User: The target is a GIY-YIG nuclease family protein from Phenylobacterium.

Target sequence: MQDFIELLGASGAAYRFRRRLTGTPHLPAAGNYVLVQETASGFKVLTVGASLDLSTLRPPSAARTGRRQSHLFTRLNIARAARTAEHEDLAANYQAARLVTDDA

Starting minibinder: QSEYQRQLRKELNNLKKALKKEGIKIDTITKEKAIKALDKVLKKNPDVSERVVNEIKFYIRFIMTEEQARNFLREYLK

Here is the predicted structure of the unmutated complex.
């Protein structure tokens, strides 16, 4: 899986995310995230999320043999208004995805 | 929160203080100048963490647009 992905929101705006590596600490900062699963044609967005602390997220375990690997990607976004707006824009474009937020 | 997360928060706060003292002009800063400012404060300040500087430089360099970097710095340096 690439180190970065770029996803479009429903607005057509592009949002770049960095792959969250196993065993590497993440900065304890707020931001947006996506969980994706590899497919034959690319990837499928499983989860669109916003978090007050991206360091609490854990990258998925290595897939078992014969199963498709999932990957966690994060994007720092410490201003609440921008984080919420980007979450809603992405959520509107990925309507089959699970939506998660701990943002108050 | 874990001891590790507490240490990273302290490191972020130390970097914030050092960047505030550097006095960058956020509204017109380029990515190149933002990265140079981060390198400068790392060199000048022994309490500034190299790993936190490198992570923020990575986001500025590879993830953010120039306007997103300015917005990040505005919020971070409040």
């Amino acid at each position: 899986m690439q180190d970065f992905i770029e996803l479009l929101g429903a607005s057509g705006a592009a949002y770049r995310f960095r792959r969250r590596l196993t065993g590497t600490p993440h900065l304890p900062a707020a931001g947006n995230y996506v969980l994706v699963q590899e497919t034959a044609s690319g990837f499928k967005v499983l989860t669109v999320g916003a978090s007050l602390d991206l360091s609490t997220l854990r990258p998925p375990s290595a897939a078992r043999t014969g199963r498709r690997q999932s990957h966690l990607f994060t994007r720092l976004n410490i201003a609440r208004a921008a984080r919420t707006a980007e979450h809603e824009d992405l959520a509107a474009n990925y309507q089959a995805a699970r939506l998660v937020t701990d943002d108050a | 929160q874990s001891e590790y997360q507490r240490q990273l928060r302290k490191e972020l706060n130390n970097l914030k203080k050092a960047l505030k003292k550097e006095g960058i002009k956020i509204d017109t800063i380029t990515k190149e100048k933002a990265i140079k400012a981060l390198d400068k404060v790392l060199k000048k300040n022994p309490d500034v963490s190299e790993r936190v500087v490198n992570e923020i430089k990575f986001y500025i360099r590879f993830i953010m647009t120039e306007e997103q970097a300015r917005n990040f710095l505005r919020e971070y340096l409040k």

Expert: Every structure and outcome here comes from computer prediction, with nothing measured in a lab.

User: What happens with Arg9 to Tyr, in the binder's first helix?

Expert: This variant is predicted to bind worse and is dropped. Both side chains lie against the target's Pro28, but the salt bridge to target Asp53 becomes a hydrogen bond. A neutral, rigid ring may suit this acidic spot less well.

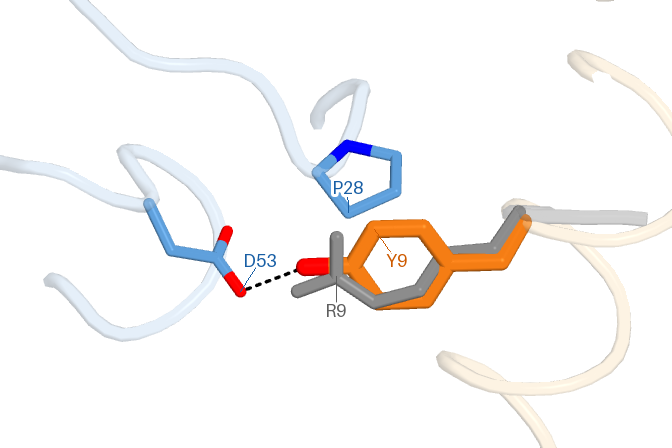
Arg9 to Tyr beside target Pro28 and Asp53, with the old side chain gray, the new one orange and target residues blue. The close-ups each come from a single predicted structure, whose polar contacts are dashed; only those that persist from model to model count as bonds in the text.

User: And Phe62 to His in helix 3, with Phe72 to Leu in helix 4?

Expert: The pair is predicted to boost binding, giving the best design so far. His62 keeps the packing on target Phe4 and the backbone hydrogen bond to target Arg16, while Leu72 still meets target Ile78. Helix 1 shifts its contacts toward the target's Pro25 and His26, but neither mutation can be credited alone.

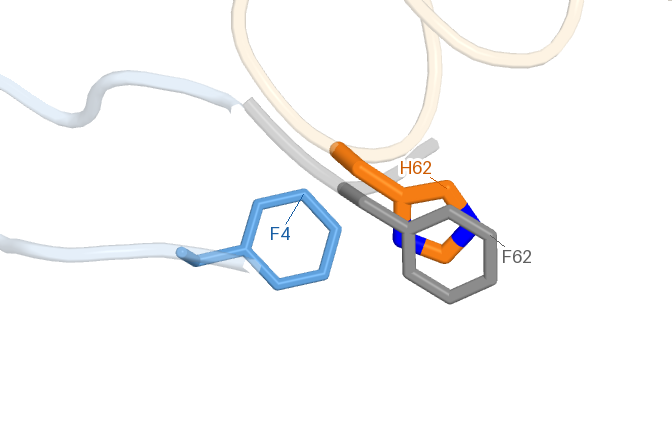
Phe62 to His beside target Phe4.

User: What about Phe58 to Leu with Ile63 to Asp, both in helix 3?

Expert: The result is expected to be a much weaker binder and is discarded. Leu58 loses the target's Phe4 and only grazes its Arg18. Asp63 forms a salt bridge with that arginine but gives up isoleucine's packing against target Phe4, Arg16, Arg18 and Arg75. Lost nonpolar contact probably outweighs the new charge pair.

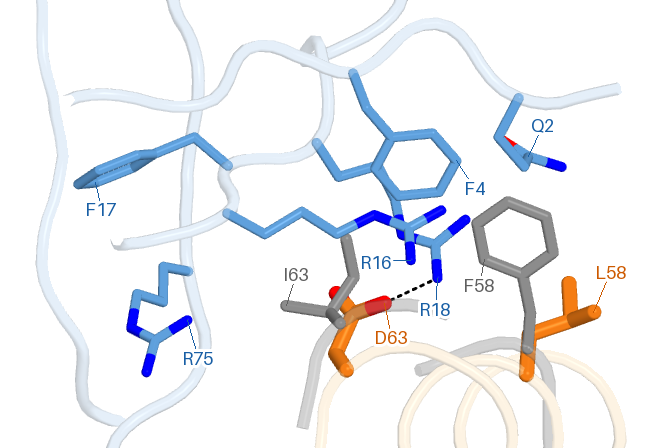
Phe58 to Leu and Ile63 to Asp near target Phe4, Arg16, Arg18 and Arg75.

User: How does Tyr76 to Phe, in helix 4, fare?

Expert: It is a far poorer predicted binder, so tyrosine stays. Tyr76 has no steady target contact here, whereas phenylalanine reaches target Ile78. Elsewhere, binder Tyr59 loses target Arg18, and binder His62 loses target Phe4. The contacts don't readily explain why removing a hydroxyl costs so much.

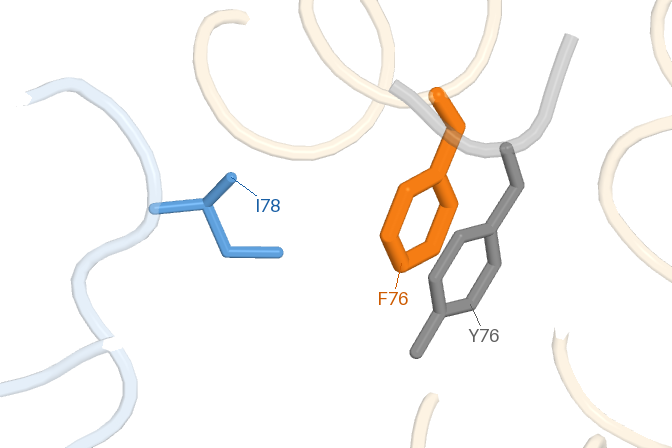
Tyr76 to Phe beside target Ile78.

User: And Tyr59 to Glu, in helix 3?

Expert: This variant is predicted to bind better and becomes the best design so far. Tyrosine rests against the target's Arg18, Leu27 and Leu76 and hydrogen bonds to its His26. Glutamate keeps the Leu76 packing, adds a hydrogen bond to that residue's backbone and forms a salt bridge with Arg18. An acid seems a better partner for this arginine than a ring.

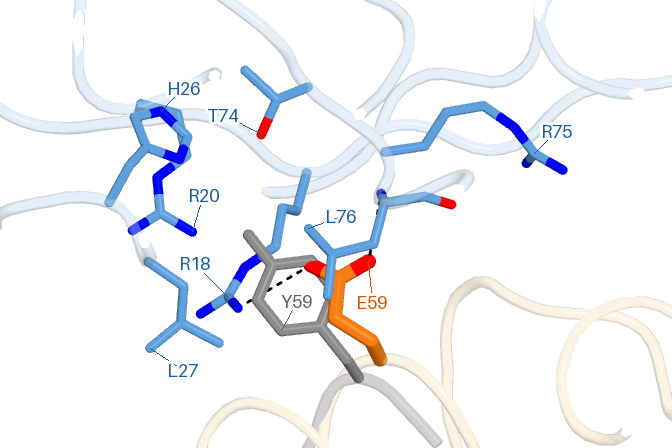
Tyr59 to Glu among target Arg18, His26, Leu27 and Leu76.

User: What does Glu75 to Phe do in helix 4?

Expert: It is predicted to diminish binding sharply and is rejected. Glutamate lies along the target's Ile78 and Ala79, but phenylalanine touches only Ile78. Binder Tyr76, which by now also meets Ile78, loses that contact. The ring may fit this edge of the interface poorly.

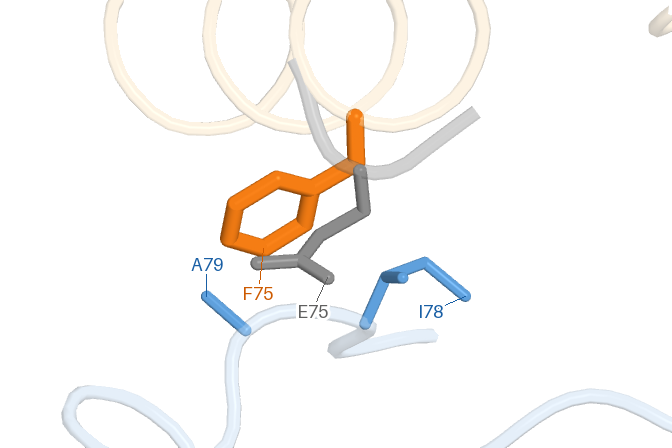
Glu75 to Phe beside target Ile78 and Ala79.

User: How about Leu8 to Ile, in helix 1?

Expert: That makes a poorer predicted binder, so leucine remains. Isoleucine keeps the contacts with target Pro25 and Pro28 and even adds Leu27, so lost packing is no explanation. Its branching close to the backbone may be less favorable in this helix.

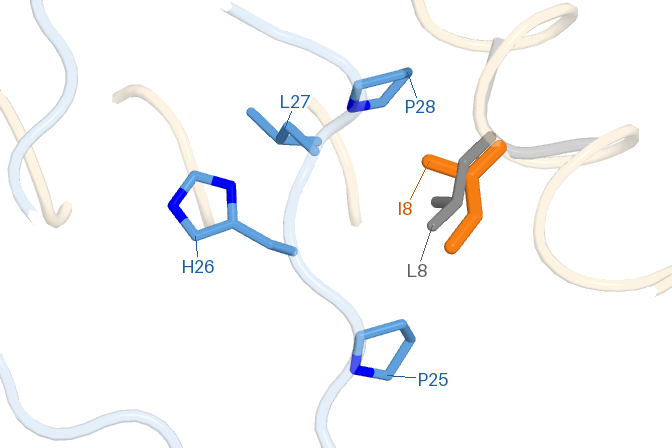
Leu8 to Ile near target Pro25, Leu27 and Pro28.

User: What if Arg9 goes to Lys?

Expert: Predicted binding is about the same, and arginine is kept. Lysine still rests on target Pro28, though the salt bridge to target Asp53 disappears and binder Leu8 loses target Pro25. The bridge therefore looks dispensable. Given the tyrosine result, a flexible, positive side chain may be what counts.

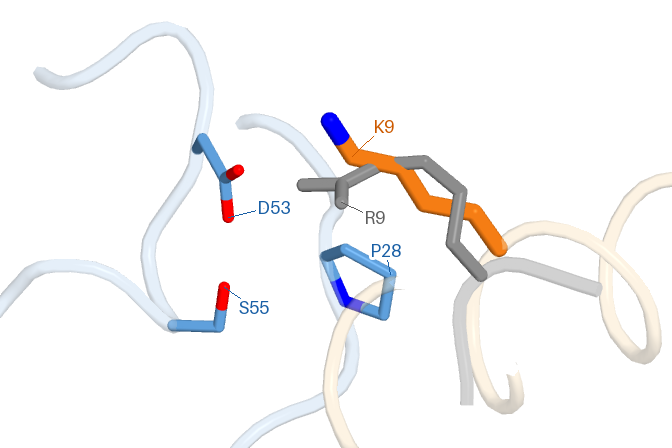
Arg9 to Lys near target Pro28 and Asp53.

User: And Ile56 to Met with Phe58 to Ser, in helix 3?

Expert: Together they are predicted to bind far worse, and neither is kept. Met56 retains target Leu27 and adds target Leu76. Ser58 trades packing on the target's Phe4 and Arg18 for a hydrogen bond to Arg18, and binder Glu59 loses its salt bridge. Both variants that remove Phe58 fare badly, suggesting the ring matters, though each carries another mutation.

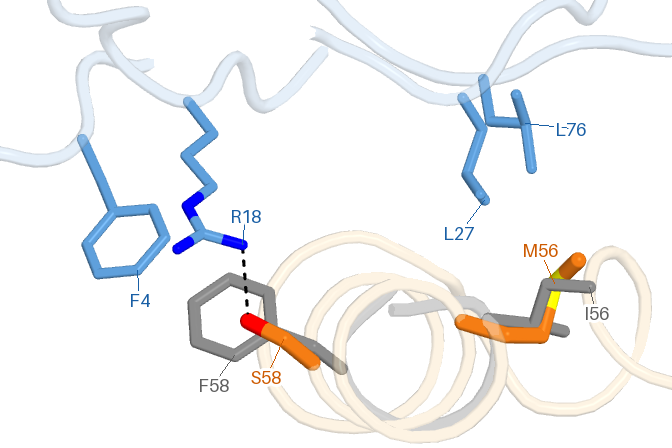
Ile56 to Met and Phe58 to Ser near target Phe4, Arg18, Leu27 and Leu76.

User: What about Gln5 to Ser, in helix 1?

Expert: The variant is expected to bind about as well, and glutamine stays. Gln5 hydrogen bonds to the backbone of target Ser55, while serine only brushes that residue and target Pro28. The bond apparently contributes little.

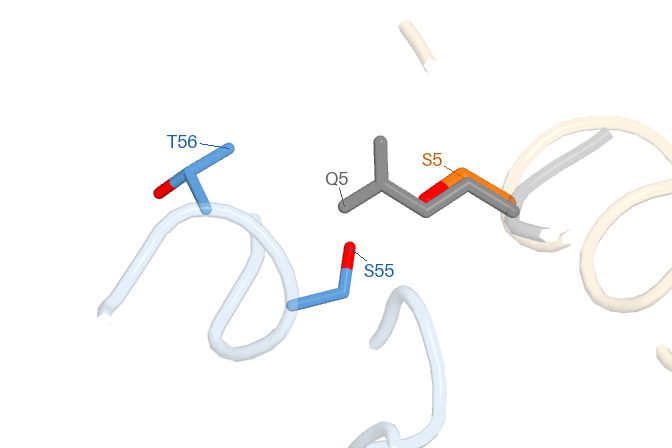
Gln5 to Ser near target Ser55 and Thr56.

User: How does Gln68 to Asp, in helix 4, turn out?

Expert: It is expected to be a stronger binder and is now the best design so far. Glutamine hydrogen bonds to the target's Arg75 and Glu86. Aspartate forms a salt bridge with Arg75, which seems to outweigh sitting near the like charge of Glu86.

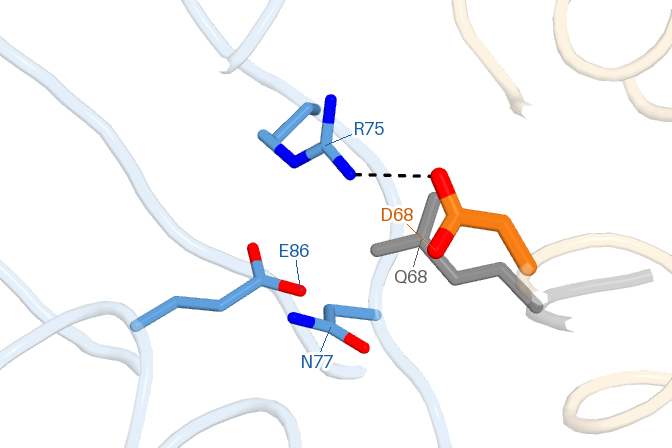
Gln68 to Asp near target Arg75 and Glu86.

User: And Ile63 to Met?

Expert: This is predicted to diminish binding greatly, so isoleucine stays. Methionine keeps the target's Phe4, Arg16, Phe17 and Arg18 but loses its Arg75. Binder Glu59 also loses its hydrogen bond to target Leu76, and binder Tyr76 parts from target Ile78. Considering aspartate too, the site seems to need isoleucine's compact, branched shape as well as its nonpolar character.

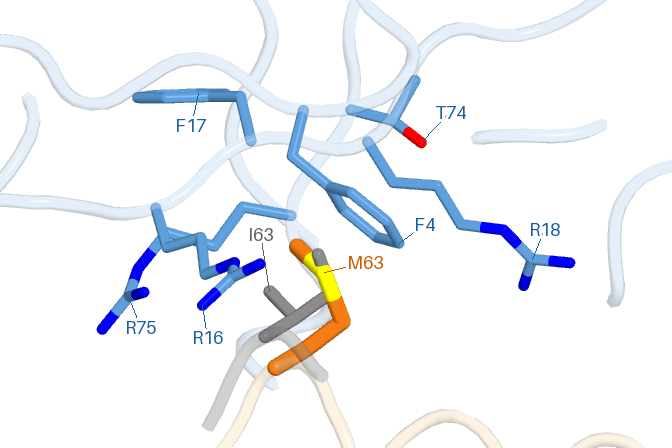
Ile63 to Met among target Phe4, Arg16, Phe17, Arg18 and Arg75.

User: What happens with Met64 to Lys, in the loop after helix 3?

Expert: It is expected to be a far weaker binder and is set aside. Methionine packs against target Leu76, but the variant cannot be placed reliably on the target, so its contacts are unknown. Burying a charge against that leucine is a plausible cost.

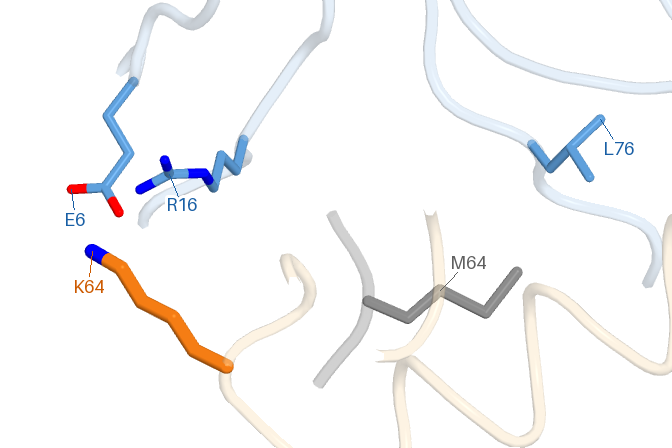
Met64 to Lys near target Glu6, Arg16 and Leu76, with the variant laid onto the earlier design's pose.

User: What about Glu75 to Ala?

Expert: The variant is predicted to bind worse, and glutamate is retained. Like phenylalanine, alanine keeps target Ile78 but loses target Ala79. A long, flexible side chain may span the two best.

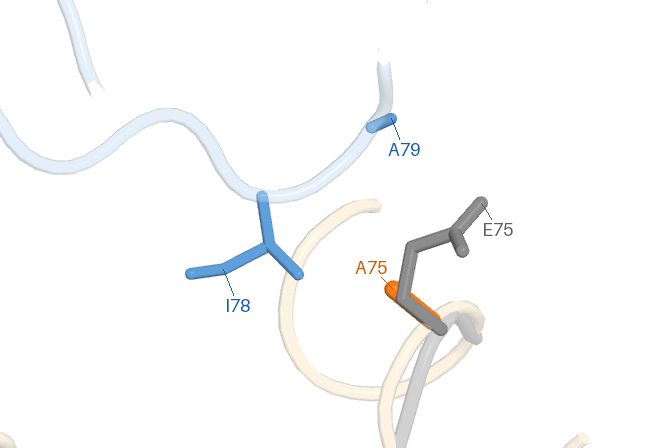
Glu75 to Ala beside target Ile78 and Ala79.

User: And Leu72 to Phe, restoring the starting residue?

Expert: It is predicted to boost binding, making it the best design so far. Leucine touches only the target's Ile78, while the larger ring also reaches its Leu76, probably covering this nonpolar patch better. That hints that His62 drove the earlier paired gain, though the surrounding residues have since changed.

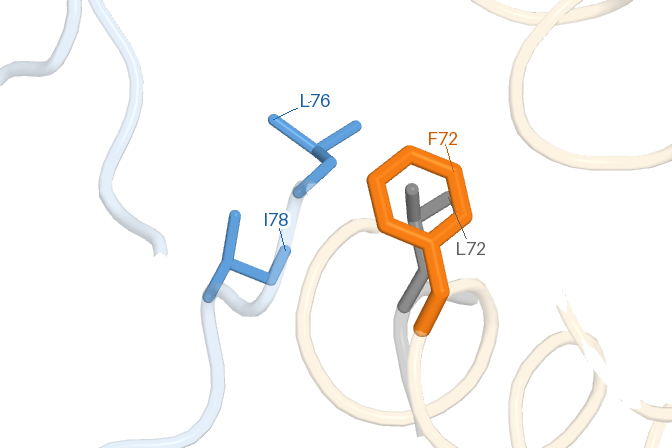
Leu72 to Phe beside target Leu76 and Ile78.

User: How does Leu12 to Ile, in helix 1, fare?

Expert: It is a poorer predicted binder and is not adopted. Either residue packs against target Pro28, but binder Phe72 loses target Leu76. The local contacts don't explain this, though as at position 8, leucine may suit the helix better.

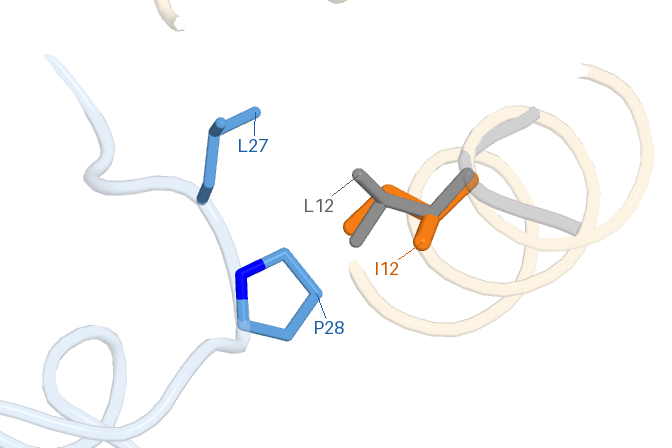
Leu12 to Ile near target Leu27 and Pro28.

User: Which design is best overall, and what does this target want?

Expert: The best carries Tyr59 to Glu, Phe62 to His and Gln68 to Asp. It is predicted to bind far better than the start, with a confidently modelled interface.

Final sequence: QSEYQRQLRKELNNLKKALKKEGIKIDTITKEKAIKALDKVLKKNPDVSERVVNEIKFEIRHIMTEEDARNFLREYLK

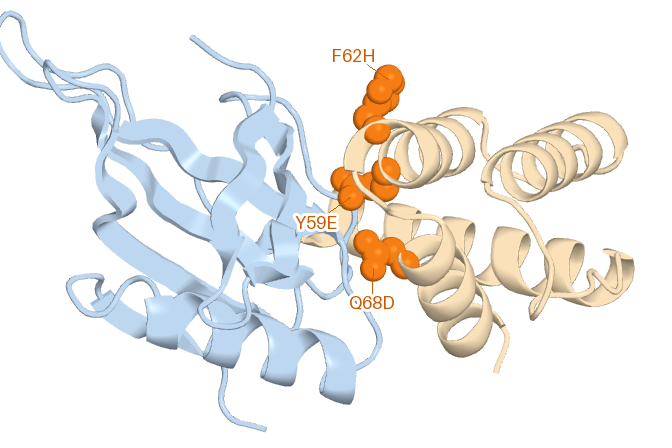
The whole final complex, with the target pale blue, the binder pale orange and side chains that differ from the start as orange spheres.

The predictions favor close nonpolar packing flanked by acids. Binder Ile63, and probably Phe58, anchor the patch around target Phe4 and Arg18, with His62 alongside. Binder Met64 and Phe72 cover target Leu76, while Phe72, Glu75 and Tyr76 meet target Ile78. Acids at binder positions 59 and 68 pair with target Arg18 and Arg75. Against target Pro28, helix 1 does best with leucines at 8 and 12 and a flexible, positive residue at 9, while position 5 tolerates serine.

The predictions argue against charge at binder positions 63 and 64, methionine at 63, a smaller residue at 58, isoleucine at 8 or 12, tyrosine at 9, phenylalanine or alanine at 75, and removing the hydroxyl of Tyr76.